Designing a nanobody against ribosomal protein uS10

The binder covered a largely hydrophobic surface near the C-terminus of small ribosomal subunit protein uS10 from Bacilli, made up of a helix, the loop leading into it and a nearby strand. Every statement about binding here, whether a structure or an outcome, comes from computation rather than measurement.

Target sequence: MAKQKIRIRLKAYDHRILDQSAEKIVDTAKRSGAEVSGPIPLPTERNVFTILRAVHKYKDSREQFEMRTHKRLIDIVNPTPQTVDSLMRLDLPSGVDIEIKL

Starting nanobody sequence: EVQLVESGGGLVQTGDSLRLSCAASGSFSSALSEAWFRQAPGKQRELVARVDILGSPTYADFAKVRFTISRDTAKQTVYLQMSSLRPEDTAVYYCAVRQSSPSYWGQGTQVTVSS

Predicted starting complex, target first:
């Protein structure tokens, strides 16, 4: 018999706002009476972008940009409708992406 | 990014039924809640029905008896079954999804109920 669980994955380029957001979610879920696992850091995603630019008349130049996406996992076990309502009231800062699964 | 497309609206007579559909697209798997709102001319937008991620519905008083919200998670679609329609139900019906802040809204579908 499976217990109901909400799995939340957070992603952000700025690890500081990511951790602040994760803490808000964990605290909110705990206040509603749900059991919480996490936040668990997940492997950082790295994306490298190369832009070809003509800087000199006879020579091309390249610029590389690395973007790191930090990730956290939170499991909320046995959530109630109050748990969901409390989560819906949270305002997360821009730059934090949230993915929710049951 | 999430896109919401409502369908199923139209012109019907008093007493008829309609089923509105809200199809979600984009890269998300679940929402904390999915809801239907409506706005009649000259009135403020009002909640009709909401279903949360756990499947628990909430209805406005005018909708409790006549309307049913349901969700097909496999199709990422939320339905509003409306029965015993009345002229006062005439409005633009909007689908809304809350996954995080801000909420996502559809463009709306017109429902017109004639006497």

Residues are numbered sequentially along each chain, not by an antibody scheme. The nanobody began with all three binding loops (CDR1, CDR2 and CDR3) on the target. Each step made one or two replacements in the template, meaning the best design so far, and was judged against it. The template stayed the same unless a replacement is said to have been kept.

Step 1. L32V, in CDR1, was predicted to be severely damaging. The binder's Leu32 had bridged the target's helix (Leu87, Met88) and strand (Ile100), and with valine no reliable pose emerged. The shorter side chain probably could not span that hydrophobic patch.

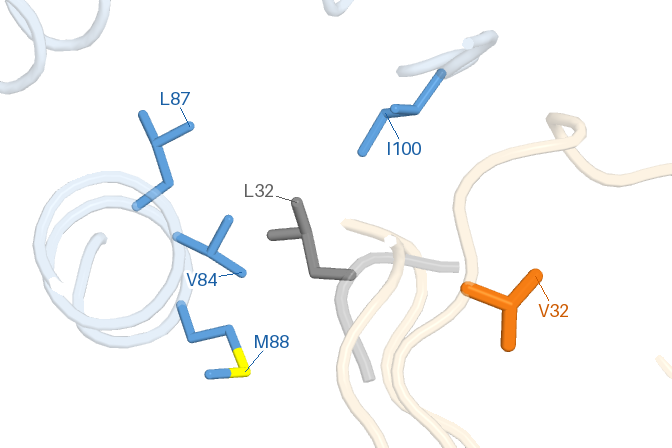
L32V laid onto the earlier pose near target Val84, Leu87, Met88 and Ile100, with the old side chain gray, the new one orange and the target's residues blue. Each close-up shows one of several predicted models, with close polar atoms joined by dashes; the text follows the consensus of the predictions, so the two can differ.

Step 2. S30N, also in CDR1, was predicted to be harmless. Serine's backbone hydrogen bond to target Ile100 gave way to asparagine packing against target Ile100 and Lys101, while binder Ser100 lost touch with target Ile98. The gains and losses apparently balanced.

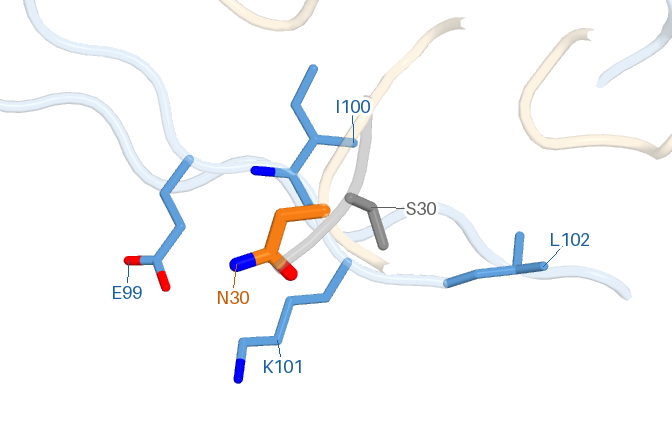
S30N beside target Glu99, Ile100, Lys101 and Leu102.

Step 3. Together, S33M in CDR1 and S101N in CDR3 were predicted to be tolerated, with no real gain. Methionine lay against target Met88 as serine had, finding no new partner, and binder position 101 made no stable contact before or after.

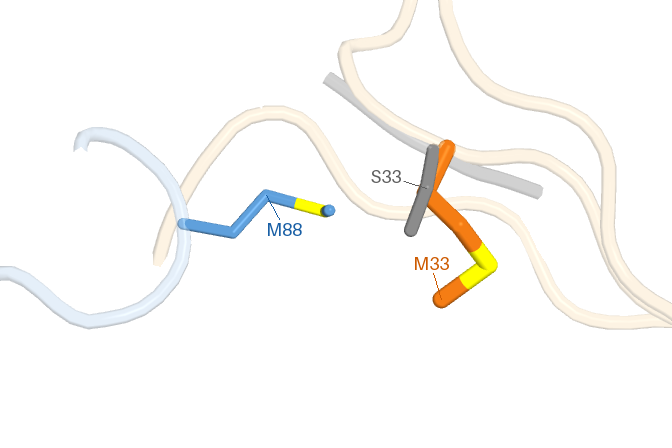
S33M next to target Met88.

Step 4. The prediction for L32E was that it would be very harmful. Leucine's contacts with target Leu87, Met88 and Ile100 gave way to an uncertain pose. Burying a carboxylate among nonpolar side chains is costly, which likely explains the result.

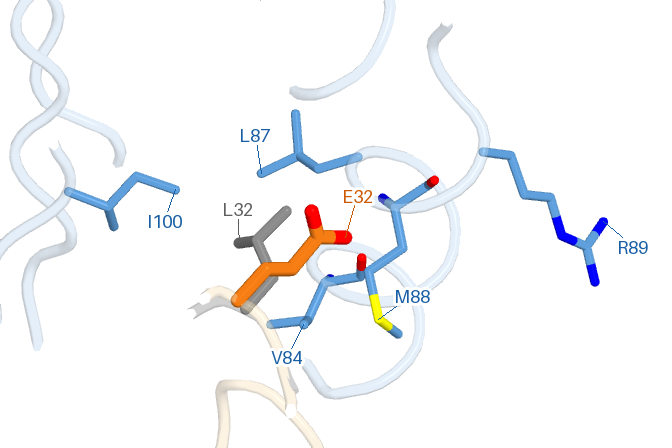
L32E laid onto the earlier pose among target Val84, Leu87, Met88, Arg89 and Ile100.

Step 5. Pairing L54F in CDR2 with R98Q in CDR3 was predicted to be damaging. Binder Leu54 had covered target Pro79, Thr80, Pro81 and Val84, and binder Arg98 had rested on target Met88 and hydrogen-bonded to its backbone. The variant had no dependable pose. Either the ring's bulk or glutamine's shorter reach could have been responsible.

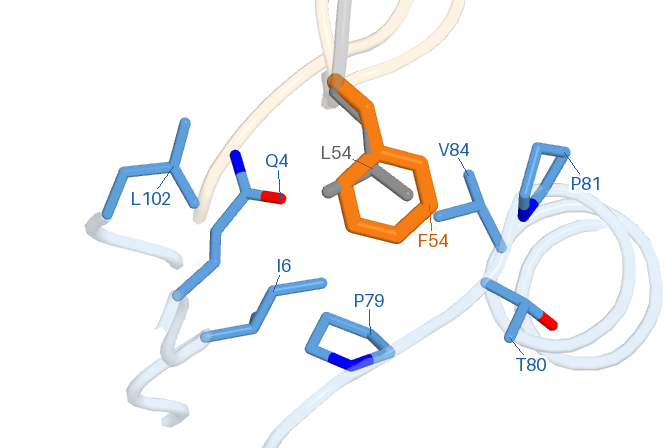
L54F laid onto the earlier pose near target Ile6, Pro79, Thr80, Pro81 and Val84.

Step 6. I53L in CDR2, combined with S101R, was predicted to be harmful. Binder Ile53 had fitted against target Val84 and Leu102, whereas binder Ser101 had no lasting contact. The variant could not be placed with confidence, so the effects of altered branching and added charge could not be told apart.

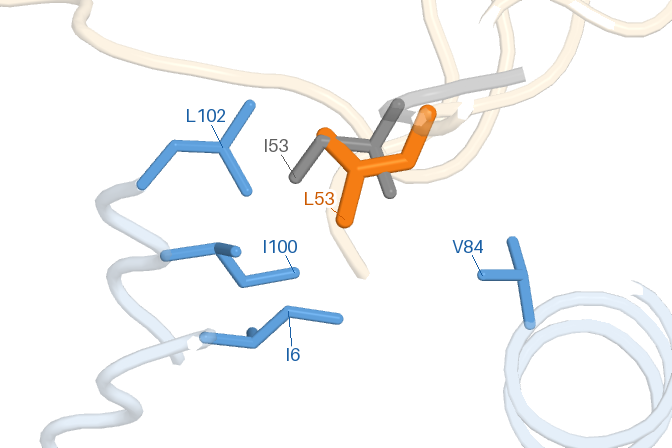
I53L near target Ile6, Val84, Ile100 and Leu102.

Step 7. S29D, in CDR1, was predicted to be harmless. Both serine and aspartate only grazed target Ile100 and Lys101, so the new charge seemed to have little to act on.

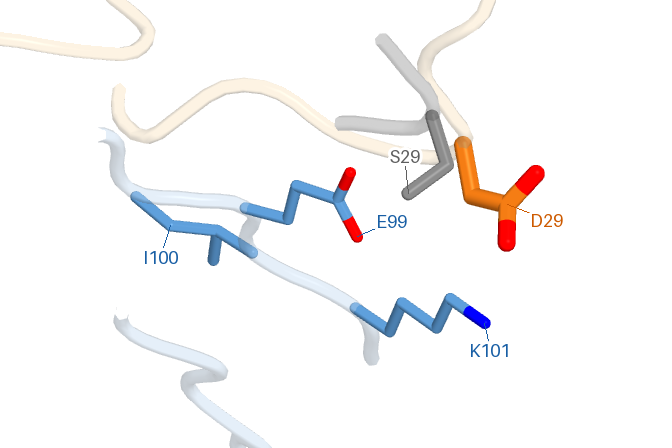
S29D alongside target Glu99, Ile100 and Lys101.

Step 8. S30G in CDR1 with S100M in CDR3 was predicted to be highly advantageous, and both were kept. Binder Ser100 had touched only target Ile98, but methionine also reached Ile25, Leu90 and Leu92, a hydrophobic pocket suited to a long, flexible side chain. Glycine gave up the backbone hydrogen bond to target Ile100, which binder Ser29 took over while also packing on target Glu99. Binder Gln99 gained contact with target Ile100, and binder Asp52 drew away from target Val84. Filling the pocket is an appealing explanation, but neither replacement was tested alone.

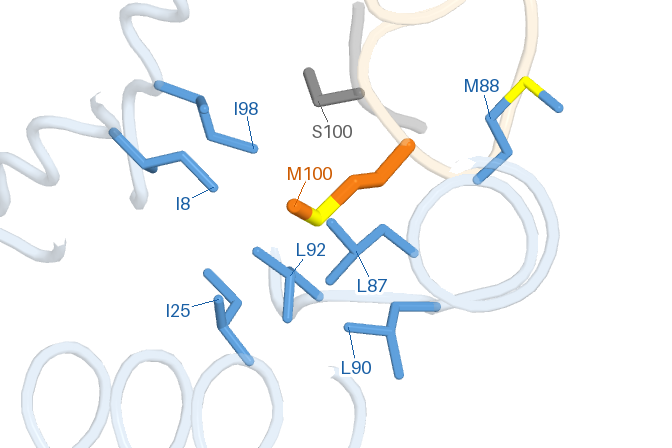
S100M among target Ile25, Leu90, Leu92 and Ile98.

Step 9. Q99L, in CDR3, was predicted to be damaging. Glutamine had hydrogen-bonded to the backbone of target Ile98 and lain against target Ile100, and leucine merely brushed both. Binder Ser29 and Ser101 also lost backbone-to-backbone bonds to target Ile100 and Met88, respectively. An exposed strand edge offers polar groups that a leucine side chain cannot satisfy.

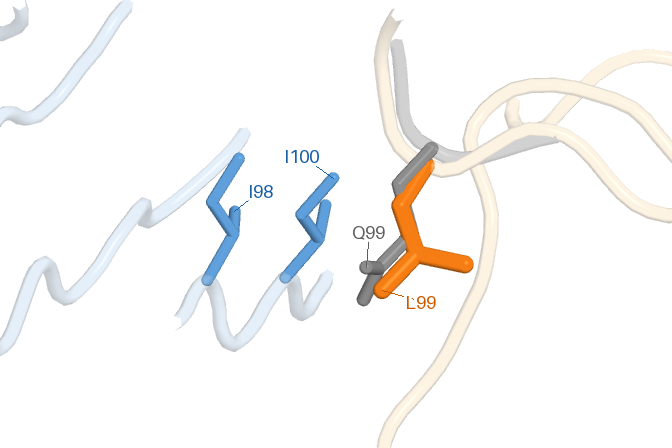
Q99L beside target Ile98 and Ile100.

Step 10. Making Q99F and S101Y together in CDR3 was predicted to be harmful. Phenylalanine kept none of glutamine's contacts. Binder Ser101 had by now formed backbone hydrogen bonds with target Met88 and Leu90 and packed against Asp91, whereas tyrosine lay on target Leu92 and Pro93 and bonded to the Pro93 backbone. Binder Ser29 lost its hold on the strand, and new CDR2 contacts with target Pro81 and Val84 apparently did not compensate.

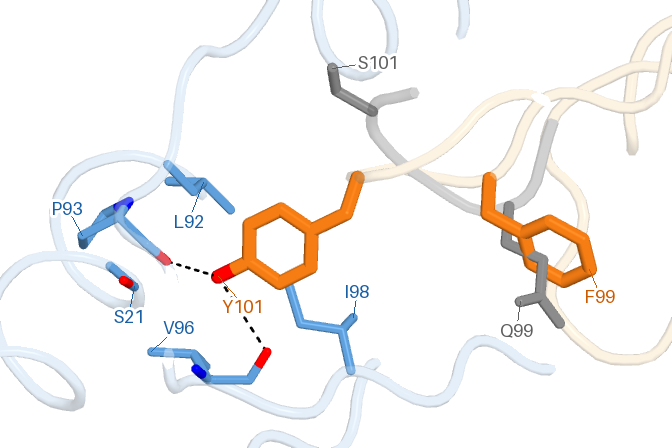
S101Y and Q99F, with the old binder laid onto the new pose, near target Leu92, Pro93, Val96 and Ile98.

Step 11. For G30F, the predicted effect was damaging. Glycine had scarcely met target Ile100, while phenylalanine bonded to it through the backbone and covered target Ile100, Lys101 and Leu102. However, binder Ser29 and Gln99 lost hydrogen bonds to the strand, and binder Met100 lost target Leu90. The ring seemed to win its contacts at the expense of more useful ones.

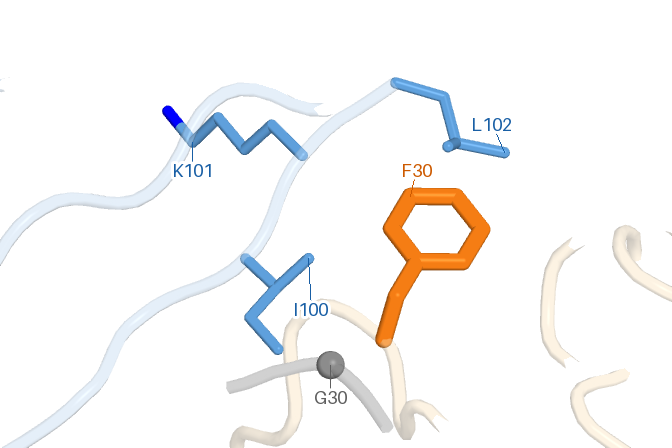
G30F against target Ile100, Lys101 and Leu102.

Step 12. P57T in CDR2 with P102R in CDR3 was predicted to be helpful, and both entered the template. Neither proline had a stable target contact, nor did the threonine. Arginine, long and rich in hydrogen-bond donors, bonded to the backbone of target Pro93 and Val96 and lay across Ile98. Binder Ser101 added hydrogen bonds to target Leu90 and Asp91, though binder Leu32 lost a contact with target Val84. The contacts point to arginine, but its effect was not isolated.

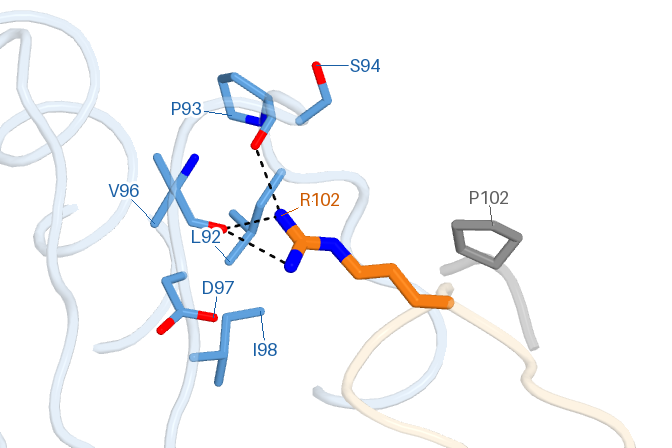
P102R near target Pro93, Ser94, Val96 and Ile98.

Step 13. L32N in CDR1 plus D52V in CDR2 was predicted to be strongly damaging. Asparagine retained target Met88 but lost leucine's other partners, Leu87 and Ile100. Valine, like aspartate, hardly reached target Val84, and a new contact between binder Met100 and target Ile8 brought no rescue. Given steps 1 and 4, losing the leucine was the likelier cause.

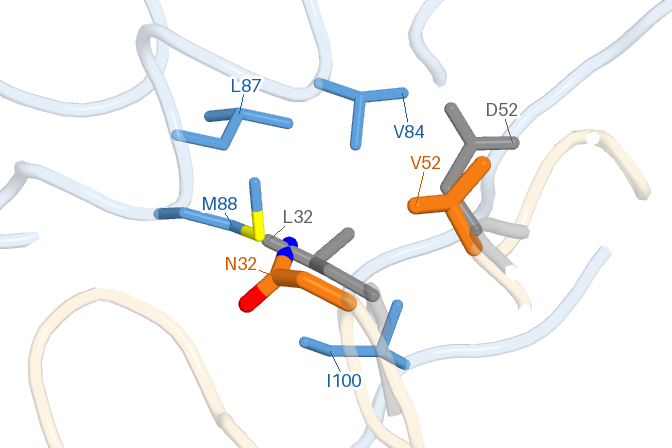
L32N and D52V near target Val84, Leu87, Met88 and Ile100.

Step 14. D52Y was predicted to be advantageous and was carried forward. Aspartate had only skimmed target Val84, whereas tyrosine settled against target Met88. Aromatic rings pair well with methionine, which plausibly outweighed the loss of contacts from binder Ile53 to target Ile6 and from binder Leu54 to target Pro81.

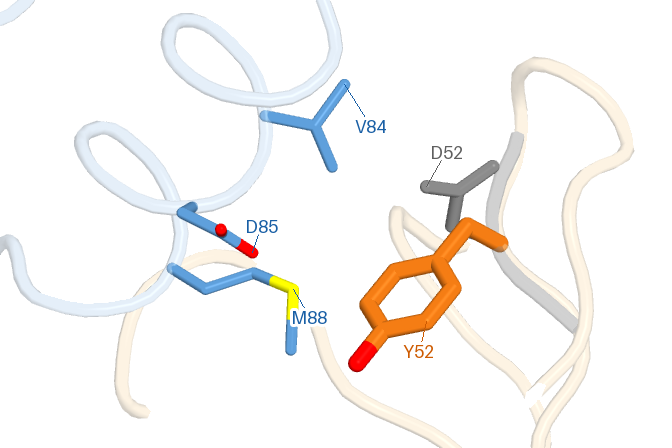
D52Y beside target Val84, Asp85 and Met88.

Step 15. S29I was predicted to be tolerated, leaving things about level. Isoleucine dropped serine's hydrogen bond to the backbone of target Ile98, but still packed on target Glu99 and kept the backbone bond with target Ile100. The two CDR2 contacts lost in step 14 returned, and binder Gln99 packed against target Ile98. Binder position 29 appeared to work mainly through its backbone.

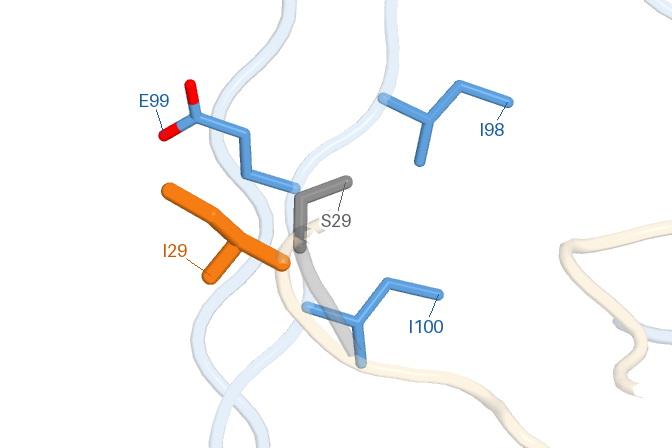
S29I along target Ile98, Glu99 and Ile100.

Step 16. G30S in CDR1 with R98G in CDR3 was predicted to be very harmful. The restored serine hydrogen-bonded to the backbone of target Ile100, but binder Ser29 lost its contacts along that strand. Glycine kept neither arginine's packing on target Met88 nor its hydrogen bond, although binder Ser101 gained a bond to the target's Arg89 backbone. Either replacement, or both, could account for the decline.

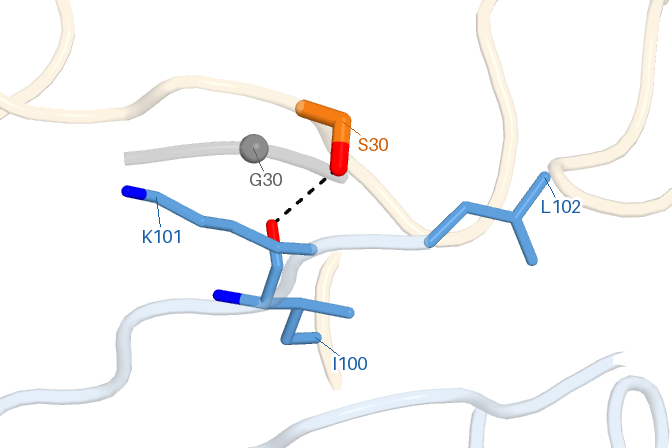
G30S beside target Ile100, Lys101 and Leu102.

Step 17. L32F in CDR1 and I53Y in CDR2 were jointly predicted to be severely damaging. Leucine had packed against target Leu87, Met88 and Ile100, and isoleucine against target Val84 and Leu102. With two rings in their place, no trustworthy pose was found, perhaps because these adjacent sites lacked room.

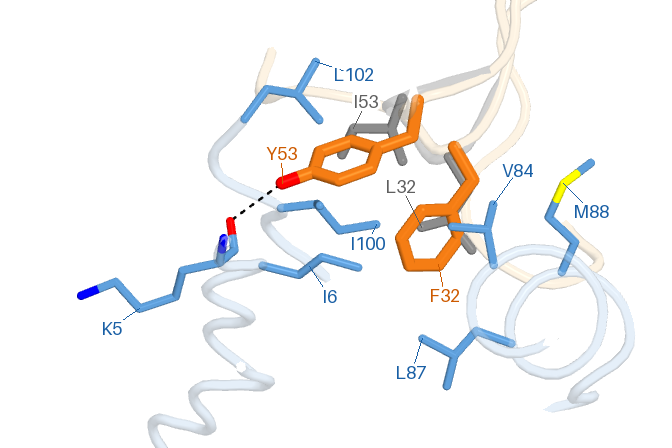
L32F and I53Y laid onto the earlier pose among target Val84, Leu87, Met88, Ile100 and Leu102.

The best design overall came from step 14 and carried S30G, D52Y, P57T, S100M and P102R. It was predicted to bind far better than the starting nanobody, with a confidently modelled interface.

Final sequence: EVQLVESGGGLVQTGDSLRLSCAASGSFSGALSEAWFRQAPGKQRELVARVYILGSTTYADFAKVRFTISRDTAKQTVYLQMSSLRPEDTAVYYCAVRQMSRSYWGQGTQVTVSS

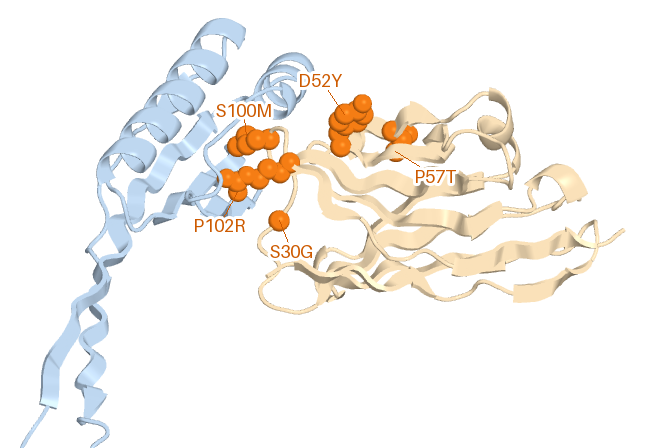
The whole final complex, with the target pale blue, the binder pale orange and the side chains that differ from the start as orange spheres.

On this target, the predictions favored well-fitted hydrophobic side chains bordered by hydrogen bonds to the target's backbone. The clearest preference was for binder Leu32 against target Leu87, Met88 and Ile100, since every variant without it fared far worse. Binder Tyr52 on target Met88 and Gln99 at the strand edge were also supported by single replacements.

The evidence at other binder positions came from paired replacements. It favored a long nonpolar Met100 in the pocket of target Ile25, Leu87, Leu90, Leu92 and Ile98, with Arg98 and Arg102 reaching the target's backbone and a small Ser101 beside target Leu90 and Asp91. Aliphatic Ile53 and Leu54 were favored around target Val84. Binder positions 29 and 33 looked permissive. The predictions argued against a shorter, polar or bulkier residue at binder position 32, a hydrophobic one at 99, and a large ring at 30, where added contacts came at the cost of hydrogen bonds along the target's strand.